# Reading a minibinder interface on a DUF5615 protein

The target is a DUF5615 domain-containing protein from Acidobacteriota. Its binding site is a largely helical surface, completed by nearby loops and a strand, where charged residues flank a nonpolar patch.

Target sequence: MLRLLIDQDLDHDILRGLARRIPQLDAVTAYEIGMSAATDPQLLTWAAQAGRTIVTHDHTTMPTHAAELMNQGINIAGLIIAPRSLPLHRVIEDLELIIACSANDEWVNIIRHLPL

Starting binder, 73 residues: SKRYHLRRLQRLLRRILENHPKRIARLDRQIAQNGGAEKERIKAEKKQAKKTYKQYKAKLEERIAESIAAINA

Predicted structure:
Amino acid sequence: MLRLLIDQDLDHDILRGLARRIPQLDAVTAYEIGMSAATDPQLLTWAAQAGRTIVTHDHTTMPTHAAELMNQGINIAGLIIAPRSLPLHRVIEDLELIIACSANDEWVNIIRHLPL
Amino acid sequence: SKRYHLRRLQRLLRRILENHPKRIARLDRQIAQNGGAEKERIKAEKKQAKKTYKQYKAKLEERIAESIAAINA
Repeated sequence: MLRLLIDQDLDHDILRGLARRIPQLDAVTAYEIGMSAATDPQLLTWAAQAGRTIVTHDHTTMPTHAAELMNQGINIAGLIIAPRSLPLHRVIEDLELIIACSANDEWVNIIRHLPL
Repeated sequence: SKRYHLRRLQRLLRRILENHPKRIARLDRQIAQNGGAEKERIKAEKKQAKKTYKQYKAKLEERIAESIAAINA
């Protein structure tokens, strides 16, 4: 099962929907770990050290910073980008499949946009 | 790309097809080695594992069919 870090930017209804579907969901928010004001590189670095895949709506700056870290030889734990244009139920369903069907380390150095 | 999406879906399906029999075999061994309330708890876990597996397998197969249709359109 995939362990998550929820970016501050992510629609709160997504996490609520996942938690209802996956009772054993292992997710923390950037707020809960005291990183609401962290830069993208700081959040990516923390997530890599914690072994947590990041979920965000940010399709611009965070993917760019993730690619830069990987170009420097620094592993990222994984980055999943949920477009705001994708219906909520589809985002939740696709994330449920990814979380439940993936090994925790399966997304290392992967940047993936939904839909699945 | 649409082909990349399809390959990711197929990998997820392959993973659950491969892992489900192992999970069931482990739970069956634990049922055989336990009694009372612990045995009943493990039986309930096995029942839930089967339900979840059927649900995720069906959803992944549906997504794969949609992805193939999108590629062929």

The binder's first helix faces target C101, E106, W107, R112 and L116, while its second follows the target helix from R90 to C101. Below, residues belong to the binder unless marked as the target's. All structures here are computed, and the effects on binding are estimates that no experiment has tested.

## 1. Position 60

What happens with a swap of L to W at position 60?

Prediction: The swap is strongly deleterious. L60, on the second helix, rests against target L97. With tryptophan, the binder cannot be placed reliably, which suggests that the large ring does not fit where leucine does.

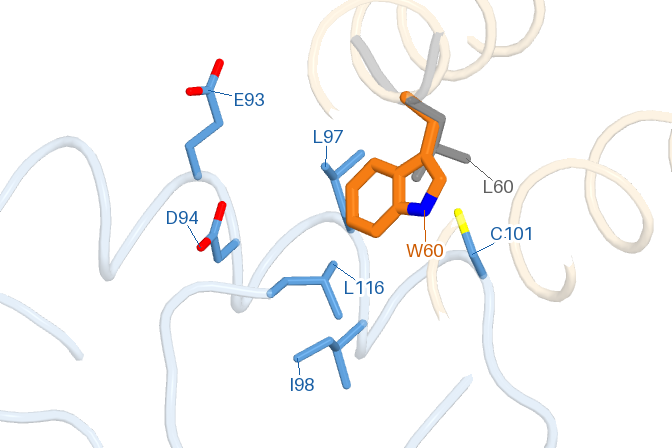
L to W at position 60 near target L97, I98 and C101, with the old side chain gray, the new one orange and target residues blue. Here and below, any dashes link polar atoms that lie close in one sampled model; a bond that most other predictions lack is treated as absent in the text.

## 2. Position 12

How does L to V at position 12 fare?

Prediction: Predicted affinity decreases sharply. L12 reaches from the first helix to target C101 and L116. The variant has no dependable bound model, but the shorter, beta-branched valine probably fills this nonpolar space poorly and suits a helix less well.

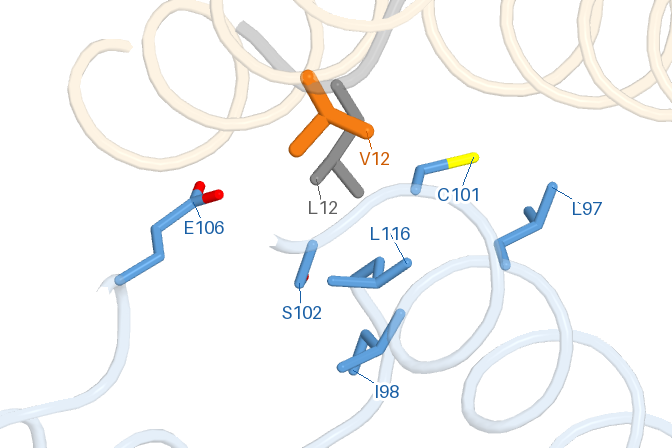
L to V at position 12, with target C101 and L116.

## 3. Positions 4 and 59

What follows from Y to G at position 4 with K to L at position 59?

Prediction: The pair is about neutral, so the starting design remains the current lead. G4 gives up tyrosine's contact with target R112. L59 loses a salt bridge to target E93 but still touches target L97. New hydrogen bonds from H5 and R8 to the backbone of target L116 may compensate.

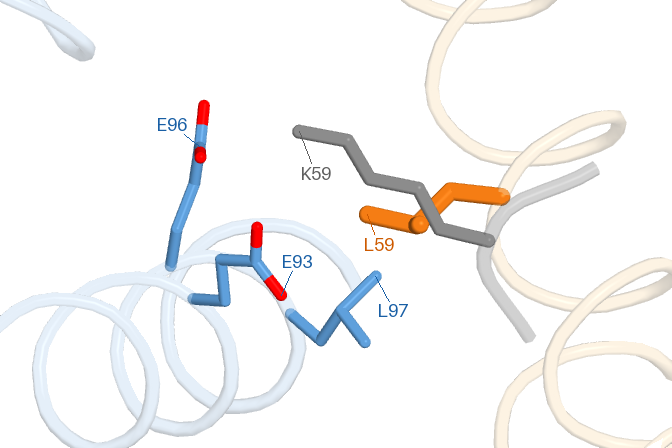
K to L at position 59, with target E93, E96 and L97.

## 4. Positions 55 and 63

What about Q to R at position 55 with R to Y at position 63?

Prediction: Predicted affinity increases greatly, and this variant becomes the current lead. Q55 has no lasting contact, whereas R55 forms a salt bridge with target E96, despite lying near the positive target R21.

R63 pairs with target E93 and D94 but sits beside the like charge of target R90. Y63 instead hydrogen-bonds to target R90 and D94 and lies against target L97 and L116. Tyrosine plausibly relieves repulsion while serving both polar and nonpolar neighbors, though either swap could drive the gain.

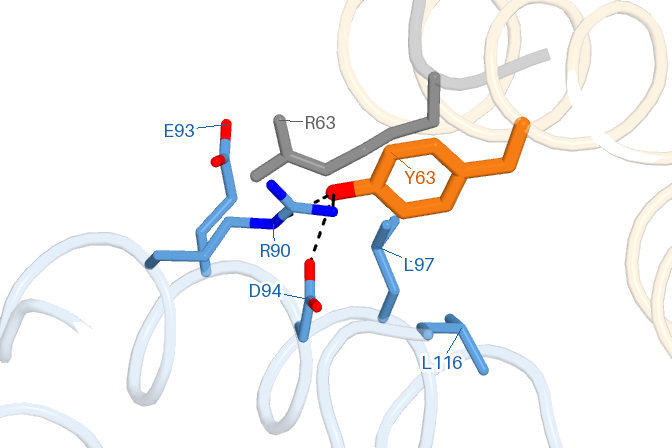
R to Y at position 63, with target R90, D94, L97 and L116.

## 5. Positions 8 and 60

How does the lead respond to R to M at position 8 and L to Y at position 60?

Prediction: The variant is expected to be a much weaker binder. M8 touches target R112, giving up arginine's salt bridge to target E106 and contacts with target W107 and I110. Where L60 only grazes target L97 and C101, Y60 presses against both and hydrogen-bonds to the former's backbone. A ring may again be too bulky here, although the two effects cannot be separated.

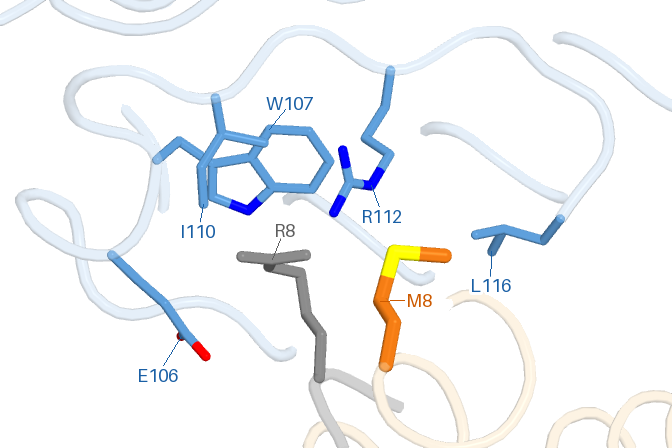
R to M at position 8, with target E106, W107 and R112.

## 6. Positions 40 and 57

What comes of E to K at position 40 with K to V at position 57?

Prediction: The predicted effect is strongly negative. Neither second-helix position holds a target contact before or after. Packing changes elsewhere, including Y56 leaving target C101, but the contacts do not readily explain so large a loss.

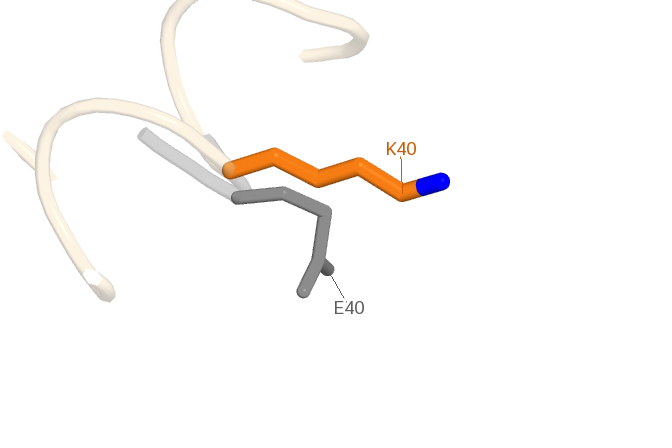
E to K at position 40, with no target residue close enough to draw.

## 7. Positions 11 and 56

How do R to N at position 11 and Y to S at position 56 affect binding?

Prediction: Together they are predicted to be highly deleterious. In the lead, R11 forms a salt bridge with target E106, while Y56 hydrogen-bonds to target E96 and covers target L97, A100 and C101. The variant's placement is uncertain, and its shorter side chains probably cannot supply those interactions.

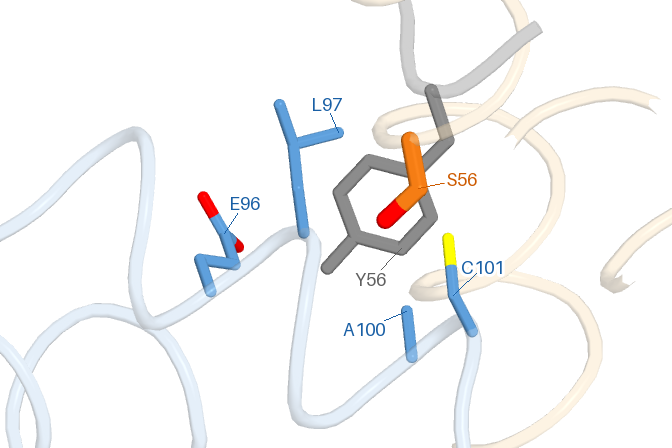
Y to S at position 56, with target E96, L97, A100 and C101.

## 8. Positions 11 and 55

What if R to E at position 11 accompanies R to V at position 55?

Prediction: Predicted affinity decreases steeply. R11 and R55 pair with target E106 and E96, respectively. No convincing complex emerges, perhaps because both positive charges vanish and a negative one now faces target E106.

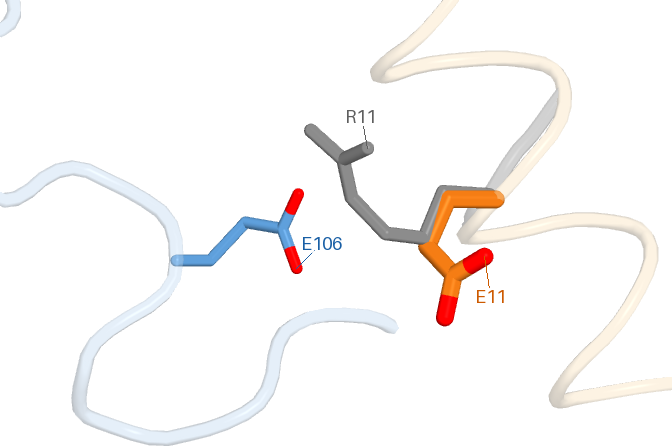
R to E at position 11, with target E106.

## 9. Position 56

What does Y to M at position 56 do alone?

Prediction: A far weaker binder is expected. Methionine is nonpolar but lacks both the hydroxyl that bonds to target E96 and the flat ring that covers target L97, A100 and C101. Without a reliable bound structure, either loss could be responsible.

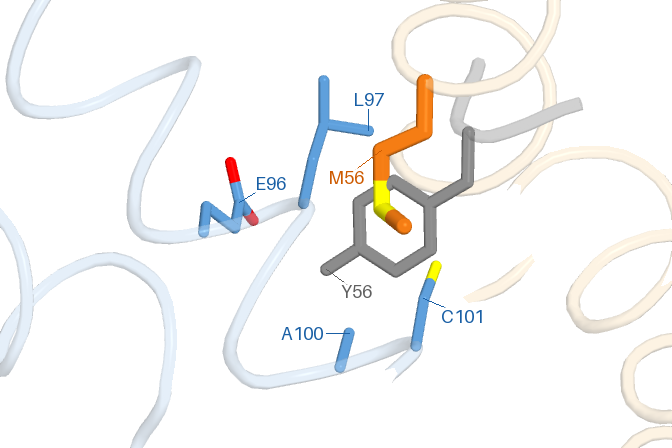
Y to M at position 56, with target E96, L97, A100 and C101.

## 10. Positions 56 and 63

How does Y to V at position 56 combine with Y to K at position 63?

Prediction: The combination is strongly deleterious. V56 keeps some packing but loses the hydrogen bond to target E96 and the contact with target C101. K63 trades tyrosine's hydrogen bonds for a salt bridge to target E93, returning positive charge near target R90. The binder shifts, and H5 leaves target R112 and L116, suggesting that the tyrosines help set its position.

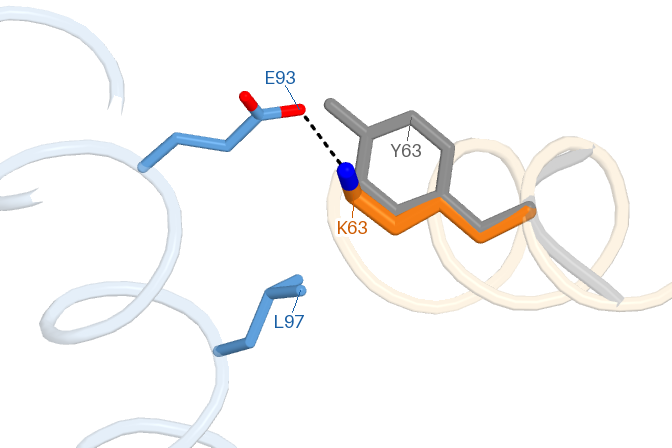
Y to K at position 63, with target E93 and L97.

## 11. Positions 4 and 15

What results from Y to E at position 4 and R to N at position 15?

Prediction: The predicted effect is positive, and both swaps enter the current lead. Neither Y4 nor E4 holds a steady contact in this background. N15 keeps arginine's hydrogen bond to the backbone of target C101 and replaces its salt bridge to target E106 with a hydrogen bond. R8 also loses its bridge to that glutamate. A compact amide may suit this edge, though its contribution is not isolated.

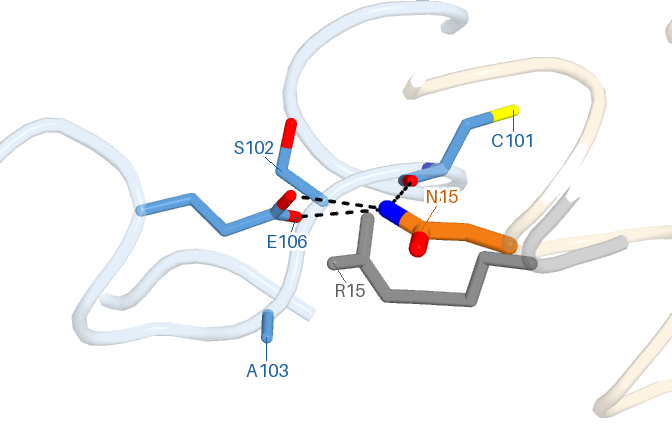
R to N at position 15, with target C101 and E106.

## 12. Positions 11 and 60

How does R to E at position 11 fare alongside L to M at position 60?

Prediction: Predicted affinity decreases greatly. M60 touches target L97 as leucine does, while E11 loses arginine's salt bridge to target E106. Repulsion between the glutamates is a plausible cause, but methionine's flexibility may also carry a cost.

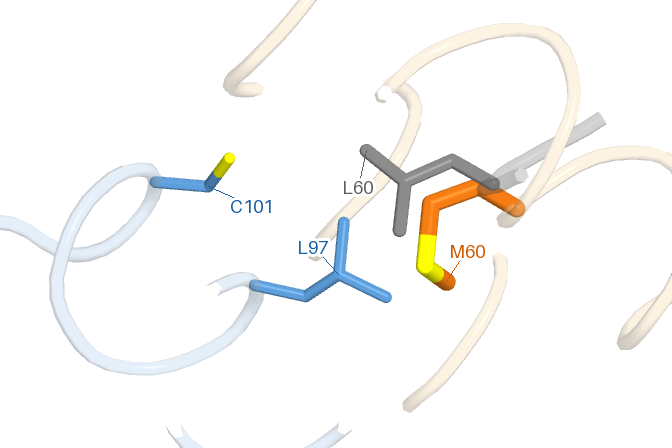
L to M at position 60, with target L97 and C101.

## 13. Position 12

What does L to V at position 12 do in the current lead?

Prediction: It is again strongly deleterious. L12 now sits against target C101 and S102, and valine leaves the binding arrangement unresolved. The same result in two backgrounds suggests that leucine's reach and shape matter.

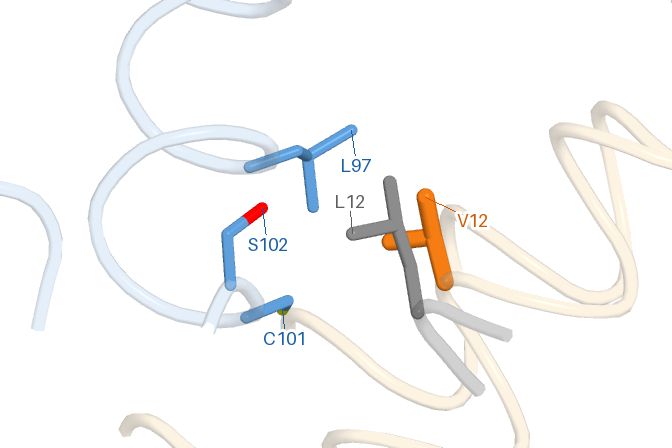
L to V at position 12, with target L97, C101 and S102.

## 14. Position 8

What is the effect of R to L at position 8?

Prediction: The swap is predicted to be beneficial and joins the current lead. R8, by now without its salt bridge, leans on target W107. L8 contacts both target W107 and R112, and L12 gains target I98, although R11 loses its bridge to target E106. Leucine probably packs here without the cost of an unpaired charge near target R112.

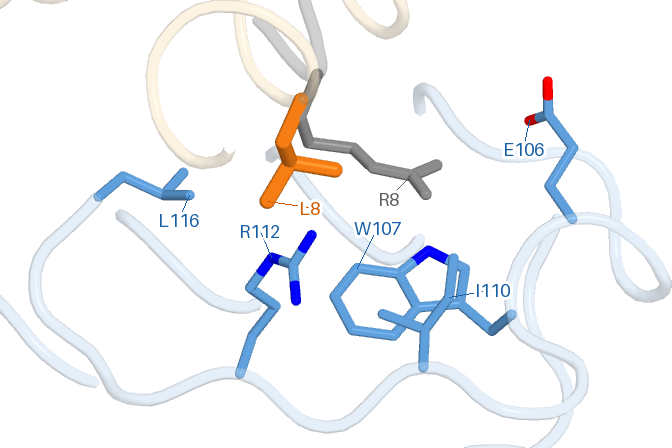
R to L at position 8, with target W107, I110 and R112.

## 15. Positions 12 and 15

What happens with L to N at position 12 and N to T at position 15?

Prediction: The predicted effect is large and negative. No trustworthy complex is available to inspect. Asparagine likely suits the nonpolar target I98 and C101 poorly, and threonine may miss the hydrogen bonds that N15 makes to target C101 and E106.

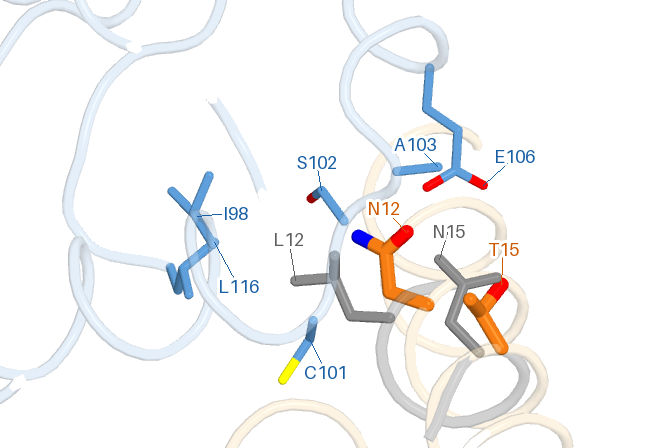
L to N at position 12 and N to T at position 15, with target I98, C101 and E106.

## 16. Positions 56 and 63

How does Y to W at both positions 56 and 63 compare?

Prediction: The variant is expected to be a weaker binder, so the lead stands. The tryptophans preserve most of the packing but lose the hydrogen bonds to target E96, R90 and D94. R55 also loses its bridge to target E96. Aromatic bulk apparently supplies only part of what the tyrosine pair offers.

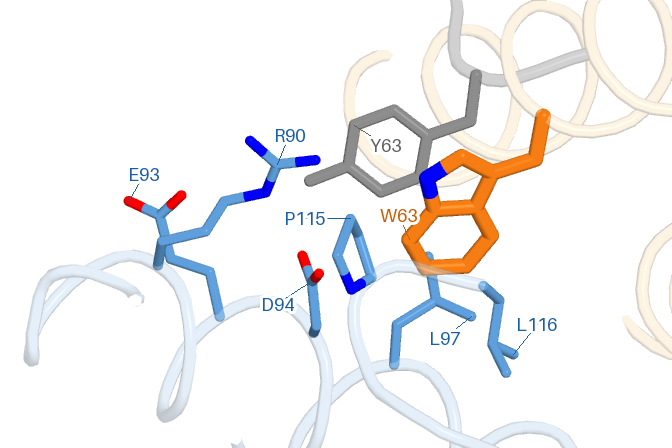
Y to W at position 63, with target R90, D94, L97 and L116.

## What the predictions favor

Variant 14 is the best overall, with predicted affinity far above the start. It carries E4, L8, N15, R55 and Y63.

Final sequence: SKREHLRLLQRLLRNILENHPKRIARLDRQIAQNGGAEKERIKAEKKQAKKTYKRYKAKLEEYIAESIAAINA

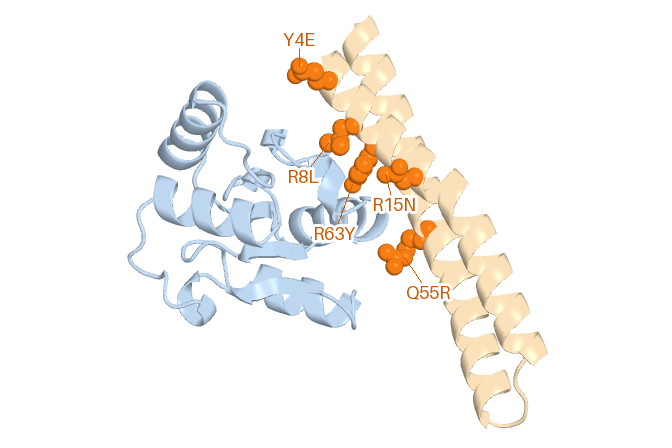
The final complex, with the target pale blue, the binder pale orange and side chains that differ from the start as orange spheres.

The predictions favor leucines across the nonpolar surface: L8 against target W107, L12 against target I98 and C101, and L60 against target L97. H5 and L9 cover target L116, and I16 meets target C101, though no variant tests these three.

Around them, the favored side chains make specific polar contacts. Y56 and Y63 combine ring packing with hydrogen bonds to target E96, R90 and D94. N15 bonds to target C101 and E106, and R55 pairs with target E96. Support for N15, R55 and Y63 comes only from paired swaps.

Single swaps argue against valine at position 12, methionine at 56 and tryptophan at 60. With less certainty, the predictions also favor keeping negative charge away from target E106 and positive charge away from target R90.